An arginine stands at the middle of the binding site on helicase BlpT, from Streptococcus, with two glutamates nearby. Its side chain offers a long stem to lie against and a positively charged tip that donates hydrogen bonds. The binder facing it is a 69-residue minibinder. All structures here are generated by a model, and all effects on binding are computed from them rather than measured.

Target, possibly one domain of the full protein: MVDTQVIRDALRLLEDLQSQFATTAPNSYDDRRMRDLLDEVLAVVRKSKTADNKVLIALERFHKSFSVSVGLGAAELTQPAKKAWRAYDAFHMDQVQGNLHLYGIGIGI

Starting binder: NRGGKMKKEELRKLAKDVFDVYYESAESYPEYKNMEVMLAEIIDFLLTGLGVVDADLLFEVIKEIVEEQ

The two are predicted to dock like this:
Amino acid sequence: MVDTQVIRDALRLLEDLQSQFATTAPNSYDDRRMRDLLDEVLAVVRKSKTADNKVLIALERFHKSFSVSVGLGAAELTQPAKKAWRAYDAFHMDQVQGNLHLYGIGIGI
Amino acid sequence: NRGGKMKKEELRKLAKDVFDVYYESAESYPEYKNMEVMLAEIIDFLLTGLGVVDADLLFEVIKEIVEEQ
Repeated sequence: MVDTQVIRDALRLLEDLQSQFATTAPNSYDDRRMRDLLDEVLAVVRKSKTADNKVLIALERFHKSFSVSVGLGAAELTQPAKKAWRAYDAFHMDQVQGNLHLYGIGIGI
Repeated sequence: NRGGKMKKEELRKLAKDVFDVYYESAESYPEYKNMEVMLAEIIDFLLTGLGVVDADLLFEVIKEIVEEQ
């Protein structure tokens, strides 16, 4: 399945999130992990021309891992970083998880 | 199909794609150098992240993929 719009939207939102997260975050192990997660998922998205199954899986793994770090950090993200995360999260639920559920009958629903 | 139940071949394709994603990231994450840790994370991701409901079929598929290595 080929969907270039999902790739373009993911790239835009993740680059914004990376930019906002890089400006200020509590200096902790979770901050380094969150930066690494962003670096890795962006490397996948940047080299991809379409939102194929592996890209969607990588995005879902990123979302799950980053969400845990946000929740466990208890650290306050800056308001711009929170806004960028909420924007990506909304996109992810709508476009990434929606397309993953079309992957096969019986997945999670 | 009968709905709500994933065929083994479809689950195998999904699981192999997940393995590939995790394998490609292993150099970036030291904890993934421990195969047992990586497998646990793959299984957890398939069950909780992607919502695979047939755990028995999943473990069968995972065992087969690991044995192919």

That arginine is the target's Arg61. The binder's first helix runs past it and past the target's Tyr103, Lys54, Ile57 and Glu40. A loop then leads to the second helix, which meets the target's Glu60 and Lys64. Each mutant is made from the current lead, the best design so far, and compared with it. At first, that is the starting binder.

## Mutant 1: S25E

The binder's Ser25, in the first helix, rests against the target's Glu40 and hydrogen bonds to Arg61. What does a glutamate do here?

Prediction: S25E weakens binding, and it is not kept. The model finds no reliable arrangement for the complex, so new contacts cannot be read. Glutamate could pair with Arg61, but it probably brings too much bulk and negative charge close to Glu40.

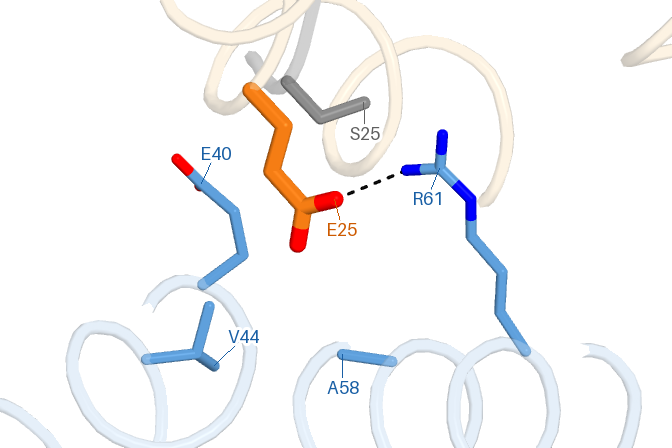
S25E near the target's Glu40, Val44, Ala58 and Arg61, with the old side chain gray, the new one orange and target residues blue. These views use one predicted model apiece and draw its polar contacts as dashes; the discussion ignores those that don't recur across predictions.

## Mutant 2: S25D

Aspartate has the same charge on a shorter side chain. How does it compare with the binder's Ser25 between the target's Glu40 and Arg61?

Prediction: Computed binding goes down, and serine stays. Asp25 does form a salt bridge with Arg61, but the binder shifts. Its Asp17 loses a hydrogen bond to the target's Tyr103, and its Phe45 comes off Arg61. The new charge pair seems to cost more elsewhere than it gains.

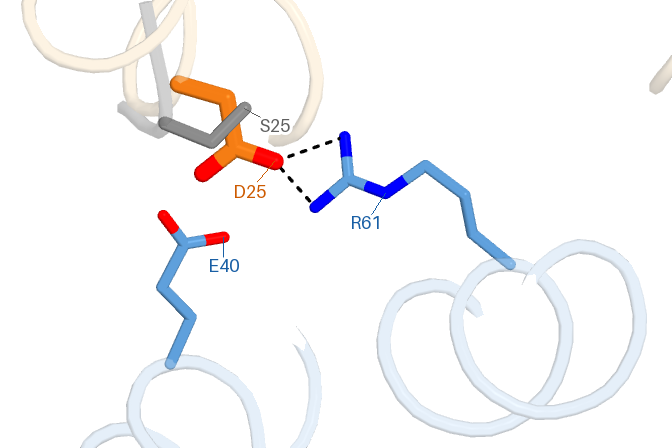
S25D with the target's Glu40 and Arg61.

## Mutant 3: S25K

What if the binder's Ser25, touching the target's Glu40 and Arg61, becomes a positively charged lysine?

Prediction: S25K greatly diminishes binding and is dropped. The binder has no dependable placement. Lysine might suit Glu40, but Arg61 would repel it. With both charges faring worse than serine, this spot probably favors a small, neutral side chain.

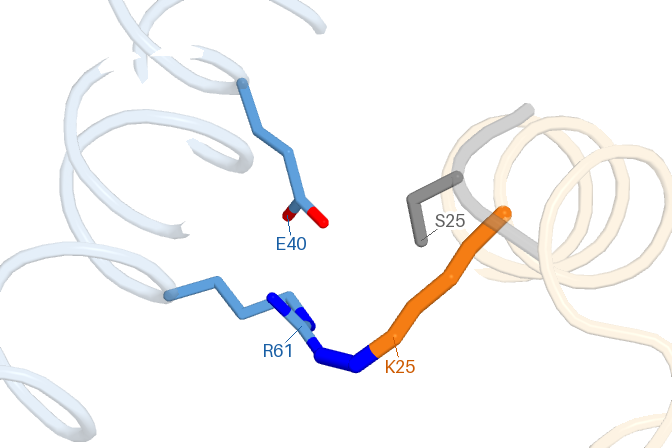
S25K with the target's Glu40 and Arg61.

## Mutant 4: D17P and Y29R

The binder's Asp17, in the first helix, lies against the target's Lys54 and hydrogen bonds to Tyr103. Its Tyr29, in the loop, touches the target's Leu37 and hydrogen bonds to Glu40. What follows from proline at the first position and arginine at the second?

Prediction: The pair is deleterious, and neither change is kept. The modelled complex is too uncertain to interpret. Proline tends to disrupt a helix, and arginine may meet repulsion from Arg61, but their effects cannot be separated.

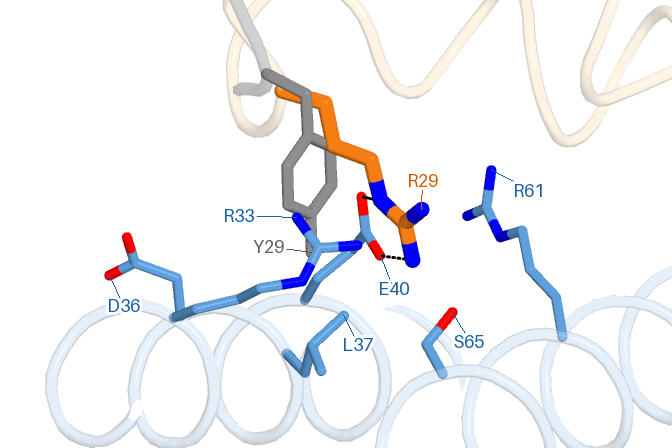
Y29R among the target's Arg33, Asp36, Leu37, Glu40 and Arg61.

## Mutant 5: Y32E

The binder's Tyr32, in the loop, only grazes the target's Arg61. What happens when it becomes glutamate?

Prediction: Y32E is neutral, and the current lead stands. Glu32 makes no lasting contact with the target, although the binder's Ser25 gains a hydrogen bond to Glu40. An opposite charge apparently adds little unless it is held near its partner.

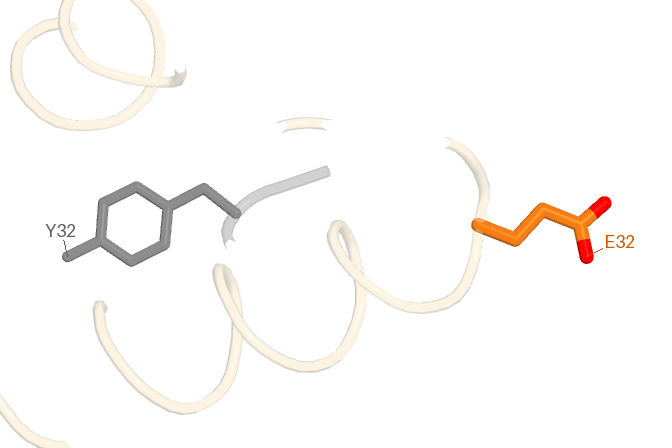
Y32E with the old binder overlaid on the new pose, and no target residue near enough to be drawn.

## Mutant 6: E10F

Early in the first helix, the binder's Glu10 brushes the target's Ile105. How does a phenylalanine fare beside this hydrophobic loop?

Prediction: Computed binding stays about level, and E10F is not adopted. The binder moves, with Phe10 meeting the target's Ile107 and Lys7 meeting Ile109. Meanwhile its Leu14 and Asp17 lose their contacts with Tyr103. The gains and losses may simply cancel.

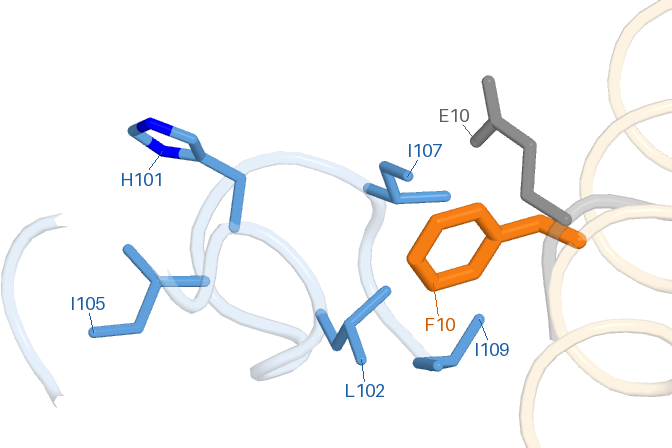
E10F near the target's His101, Leu102, Ile105, Ile107 and Ile109.

## Mutant 7: Y29H

The binder's Tyr29 lies on the target's Leu37 and Glu40, and hydrogen bonds to the latter. What does the smaller ring of histidine do in its place?

Prediction: Y29H strongly boosts binding, and this mutant becomes the current lead. His29 gives up the tyrosine's packing but keeps a hydrogen bond to Glu40. Elsewhere, the binder's Tyr32 gains a hydrogen bond to Arg61, and its Glu24 a salt bridge with Lys54. A compact ring that can both donate and accept hydrogen bonds may let the loop settle better against this charged surface.

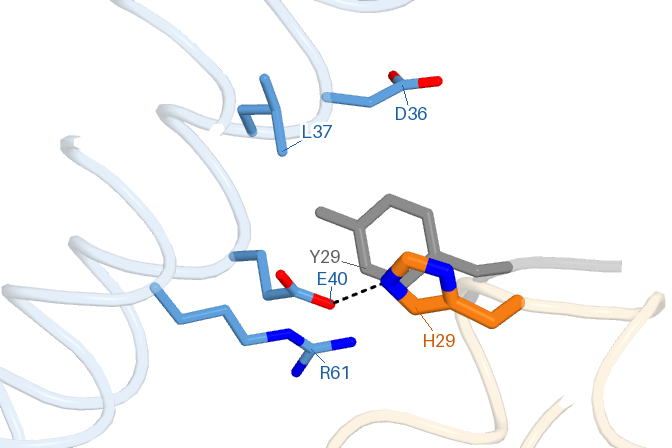
Y29H with the target's Asp36, Leu37, Glu40 and Arg61.

## Mutant 8: Y22Q and F45K

The binder's Tyr22, in the first helix, leans on the target's Arg61. Its Phe45, in the second, covers Ile57, Glu60, Arg61 and Lys64. What is the effect of exchanging these rings for glutamine and lysine?

Prediction: Computed binding falls steeply, and both rings stay. No trustworthy pose emerges. The mutant removes flat surfaces suited to the stems of long side chains, and adds positive charge near Arg61 and Lys64. Either could contribute.

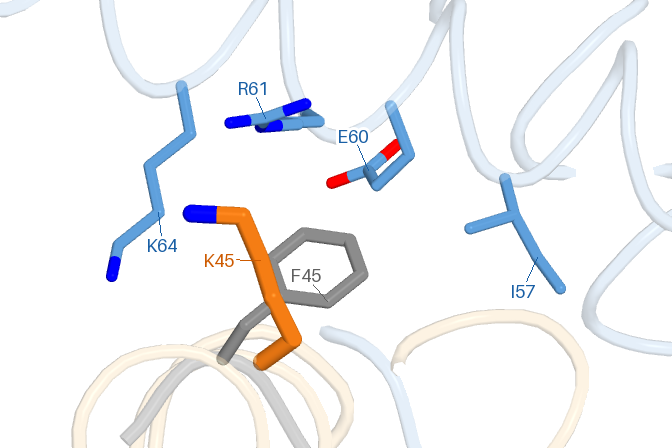
F45K overlaid on the earlier design's pose, with the target's Ile57, Glu60, Arg61 and Lys64.

## Mutant 9: S28Y and L46M

At the end of the first helix, the binder's Ser28 hydrogen bonds to the target's Glu40. Its Leu46, in the second helix, has no regular contact with the target. How do tyrosine and methionine fare at these positions?

Prediction: Together they strengthen binding, and both join Y29H in the current lead. Tyr28 lies against Glu40, replacing a hydrogen bond with a broader surface, while Met46 stays clear of the target. The ring is the more obvious explanation, but methionine could act through the binder's own packing, and neither is tested alone.

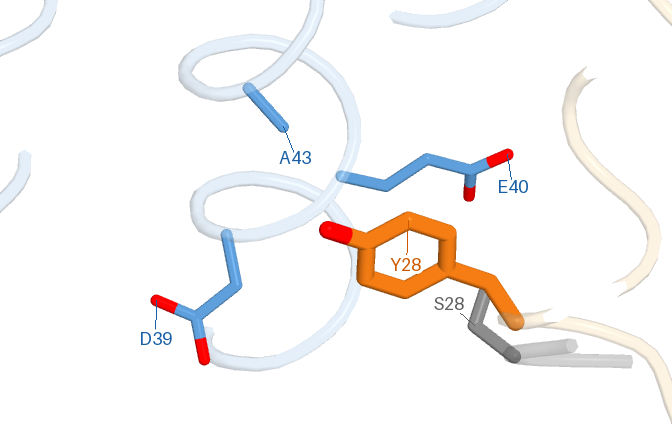
S28Y beside the target's Asp39, Glu40 and Ala43.

## Mutant 10: L14F

The binder's Leu14, in the first helix, nestles against the target's Tyr103 and Ile105. What does a larger hydrophobic side chain do here?

Prediction: L14F diminishes binding, so leucine remains. Phe14 still touches Tyr103 and reaches Ile57 and Leu100, but leaves Ile105. The binder's Asp17 also loses its hydrogen bond to Tyr103. The rigid ring probably fits this patch less well, despite its wider reach.

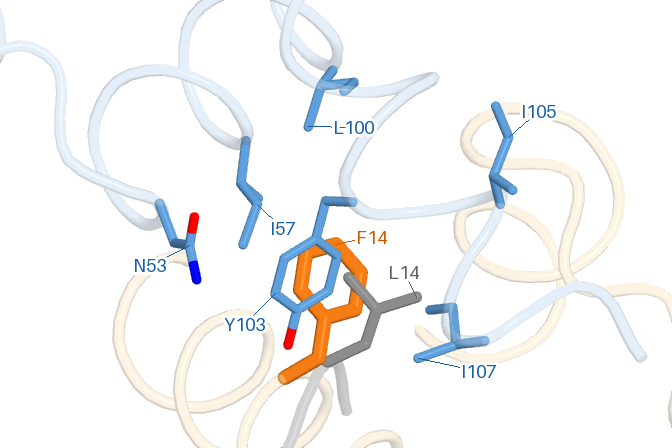
L14F among the target's Ile57, Leu100, Tyr103 and Ile105.

## Mutant 11: R2L

The binder's Arg2, in the N-terminal tail, makes no consistent contact with the target. What happens with leucine there?

Prediction: R2L leaves binding essentially unchanged and is not carried forward. Leu2 does reach the target's Ile105, but a contact between a tail and a loop may be too mobile to add much.

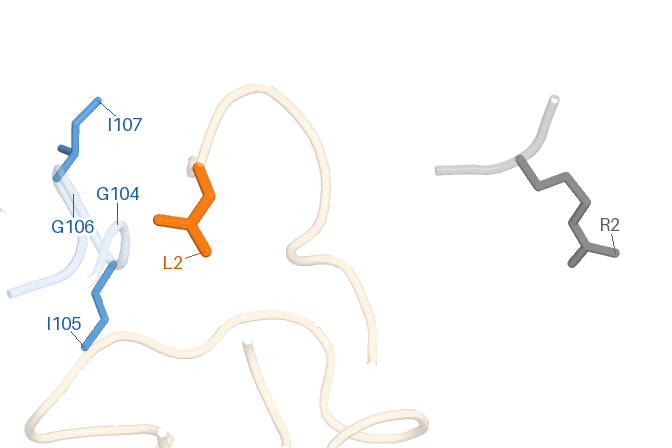
R2L with the old binder overlaid on the new pose, near the target's Gly104, Ile105, Gly106 and Ile107.

## Mutant 12: H29R and V37I

In the current lead, the binder's His29 touches the target's Glu40 and hydrogen bonds to both Glu40 and Arg61. Its Val37, in the second helix, stays off the target. What do arginine and isoleucine bring?

Prediction: Computed binding goes down, and the current lead is retained. Arg29 forms a salt bridge with Glu40 but sits near the target's Arg33 and Arg61, and the binder's Tyr32 loses its hydrogen bond to Arg61. Repulsion is a plausible cause, although Ile37, still off the target, may have an effect of its own.

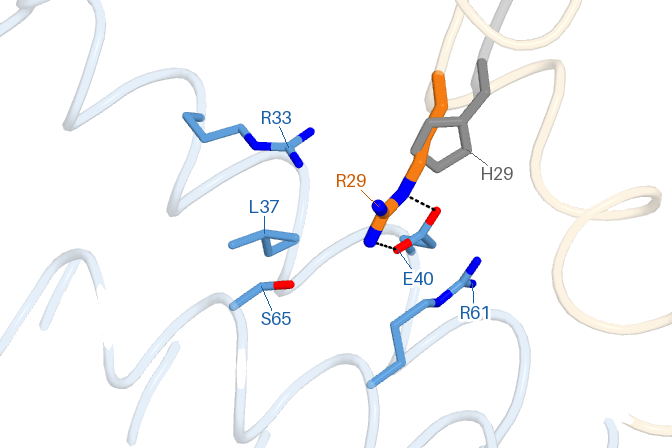
H29R with the target's Arg33, Leu37, Glu40 and Arg61.

## Mutant 13: H29R and G49V

The binder's Gly49, in the second helix, makes only a glancing contact with the target's Glu60 and Lys64. What if it becomes valine while arginine again replaces His29, the partner of Glu40 and Arg61?

Prediction: This combination weakens binding and is set aside. Val49 touches Lys64. Arg29 again pairs with Glu40 while crowding the like charge of Arg61, and Tyr32 again loses its hydrogen bond. The repeated pattern suggests arginine is a poor match here, though valine may share the cost.

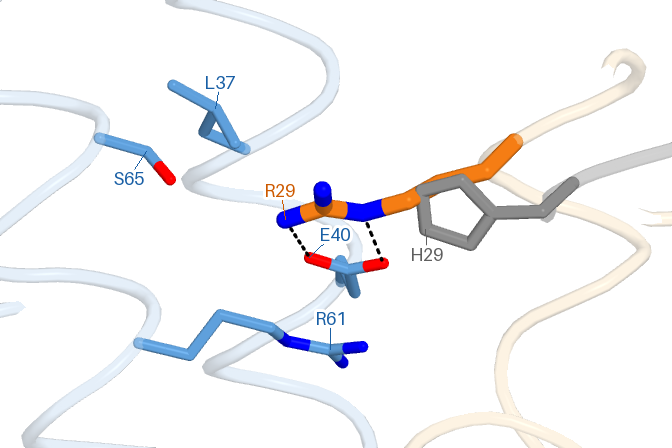
H29R with the target's Leu37, Glu40, Arg61 and Ser65.

## Mutant 14: D17Y

The binder's Asp17 lies on the target's Lys54 and hydrogen bonds to Tyr103. How does a tyrosine compare?

Prediction: D17Y is strongly deleterious, and aspartate stays. Tyr17 spreads over the target's Asn53, Lys54 and Ile57 but makes no hydrogen bond to Tyr103. The binder's Asp20 loses its salt bridge with Lys54, and His29 no longer rests on Glu40. Extra surface seems a poor substitute for a short acid beside a lysine and a hydroxyl.

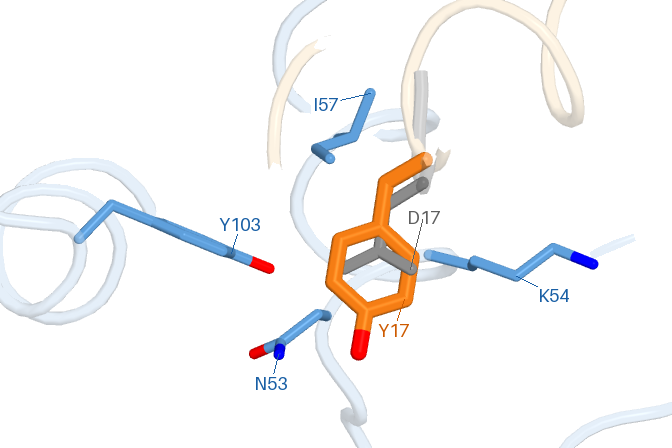
D17Y with the target's Asn53, Lys54, Ile57 and Tyr103.

## Mutant 15: L14T and F45Y

The binder's Leu14 touches the target's Tyr103 and Ile105, and its Phe45 now lies over Glu60 and Arg61. What happens when threonine and tyrosine bring a hydroxyl to each position?

Prediction: Computed binding drops sharply, and neither change is kept. Thr14 touches Leu102 and Ile105 and hydrogen bonds to the backbone of Tyr103, while Tyr45 keeps only Glu60. The binder's Asp17 loses its hydrogen bond to Tyr103, and its Asp44 loses a salt bridge with Lys64. Both positions may prefer nonpolar side chains, but the loss cannot be assigned to either.

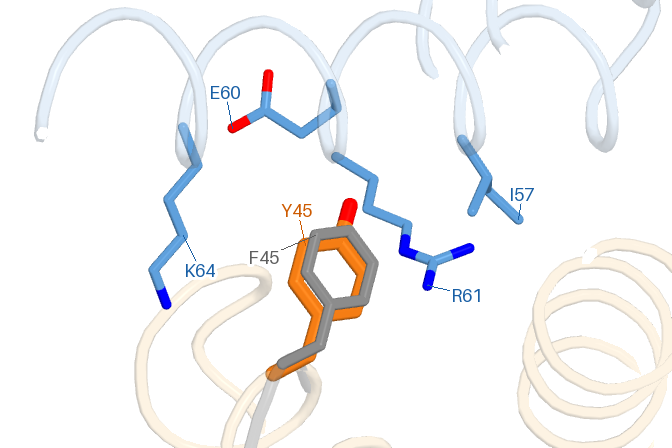
F45Y with the target's Ile57, Glu60, Arg61 and Lys64.

## Mutant 16: D17T and T48V

The binder's Asp17 contacts the target's Lys54 and Tyr103, and its Thr48, in the second helix, hydrogen bonds to Lys64. What comes of threonine at 17 and valine at 48?

Prediction: The pair diminishes binding and is not adopted. Thr17 touches Asn53, Lys54 and Ile57 without bonding to Tyr103, and Val48, which has no hydroxyl, loses hold of Lys64. The salt bridges from the binder's Asp20 to Lys54 and Asp44 to Lys64 also disappear. Each change may loosen the polar network around one lysine.

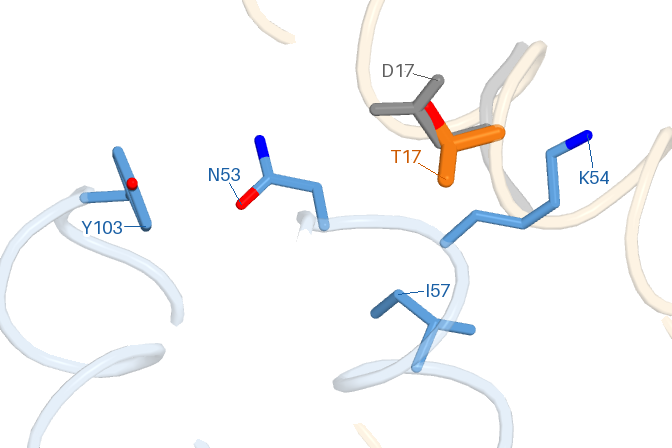
D17T with the target's Asn53, Lys54, Ile57 and Tyr103.

## Mutant 17: G49V

The binder's Gly49 just skims the target's Glu60 and Lys64. What does valine do here on its own?

Prediction: G49V greatly weakens binding, so glycine stays. Val49 presses on Glu60 and Lys64, while the binder's Asp17 loses its hydrogen bond to Tyr103 and His29 no longer lies against Glu40. The added bulk may tilt the binder or strain its helix. The contacts do not explain why the predicted loss is larger here than alongside H29R.

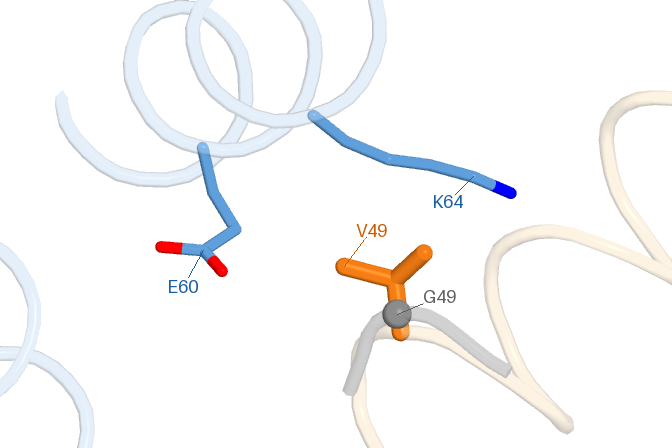
G49V with the target's Glu60 and Lys64.

## What the target wants

The best design overall is mutant 9, which carries S28Y, Y29H and L46M. It is predicted to bind far more strongly than the starting binder, and its interface is modelled with confidence.

Final binder: NRGGKMKKEELRKLAKDVFDVYYESAEYHPEYKNMEVMLAEIIDFMLTGLGVVDADLLFEVIKEIVEEQ

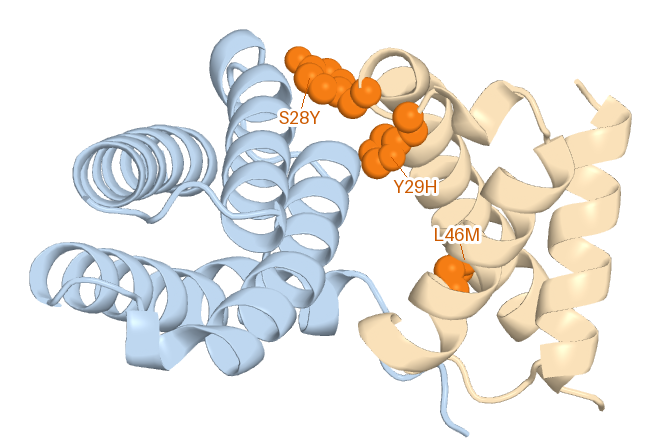
The final complex, with the target pale blue, the binder pale orange and the side chains that differ from the start as orange spheres.

Around the target's Glu40 and Arg61, the predictions favor uncharged side chains that hydrogen bond or offer a ring. The binder's small Ser25 and its Tyr32 bond to Arg61, His29 links Arg61 with Glu40, and Tyr22 and Phe45 lie against the arginine. Tyr28 covers Glu40, though its predicted benefit is seen only together with Met46.

At the target's lysines, the predictions favor keeping short acids and a hydroxyl. The binder's Asp17 and Asp20 sit at Lys54, with Asp17 also bonding to Tyr103, while Asp44 and Thr48 engage Lys64. Modest hydrophobic side chains complete the interface: Leu14 on the target's Tyr103 and Ile105, Leu50 on Ile105, and Val18 and Val21 on Ile57.

The predictions argue against a charge at binder position 25, a large ring at 14 or 17, valine at 49 and, less directly, arginine at 29. Added hydrophobic contacts from positions 2 and 10 bring no computed gain. On this target, a new contact is best judged together with the existing ones it displaces.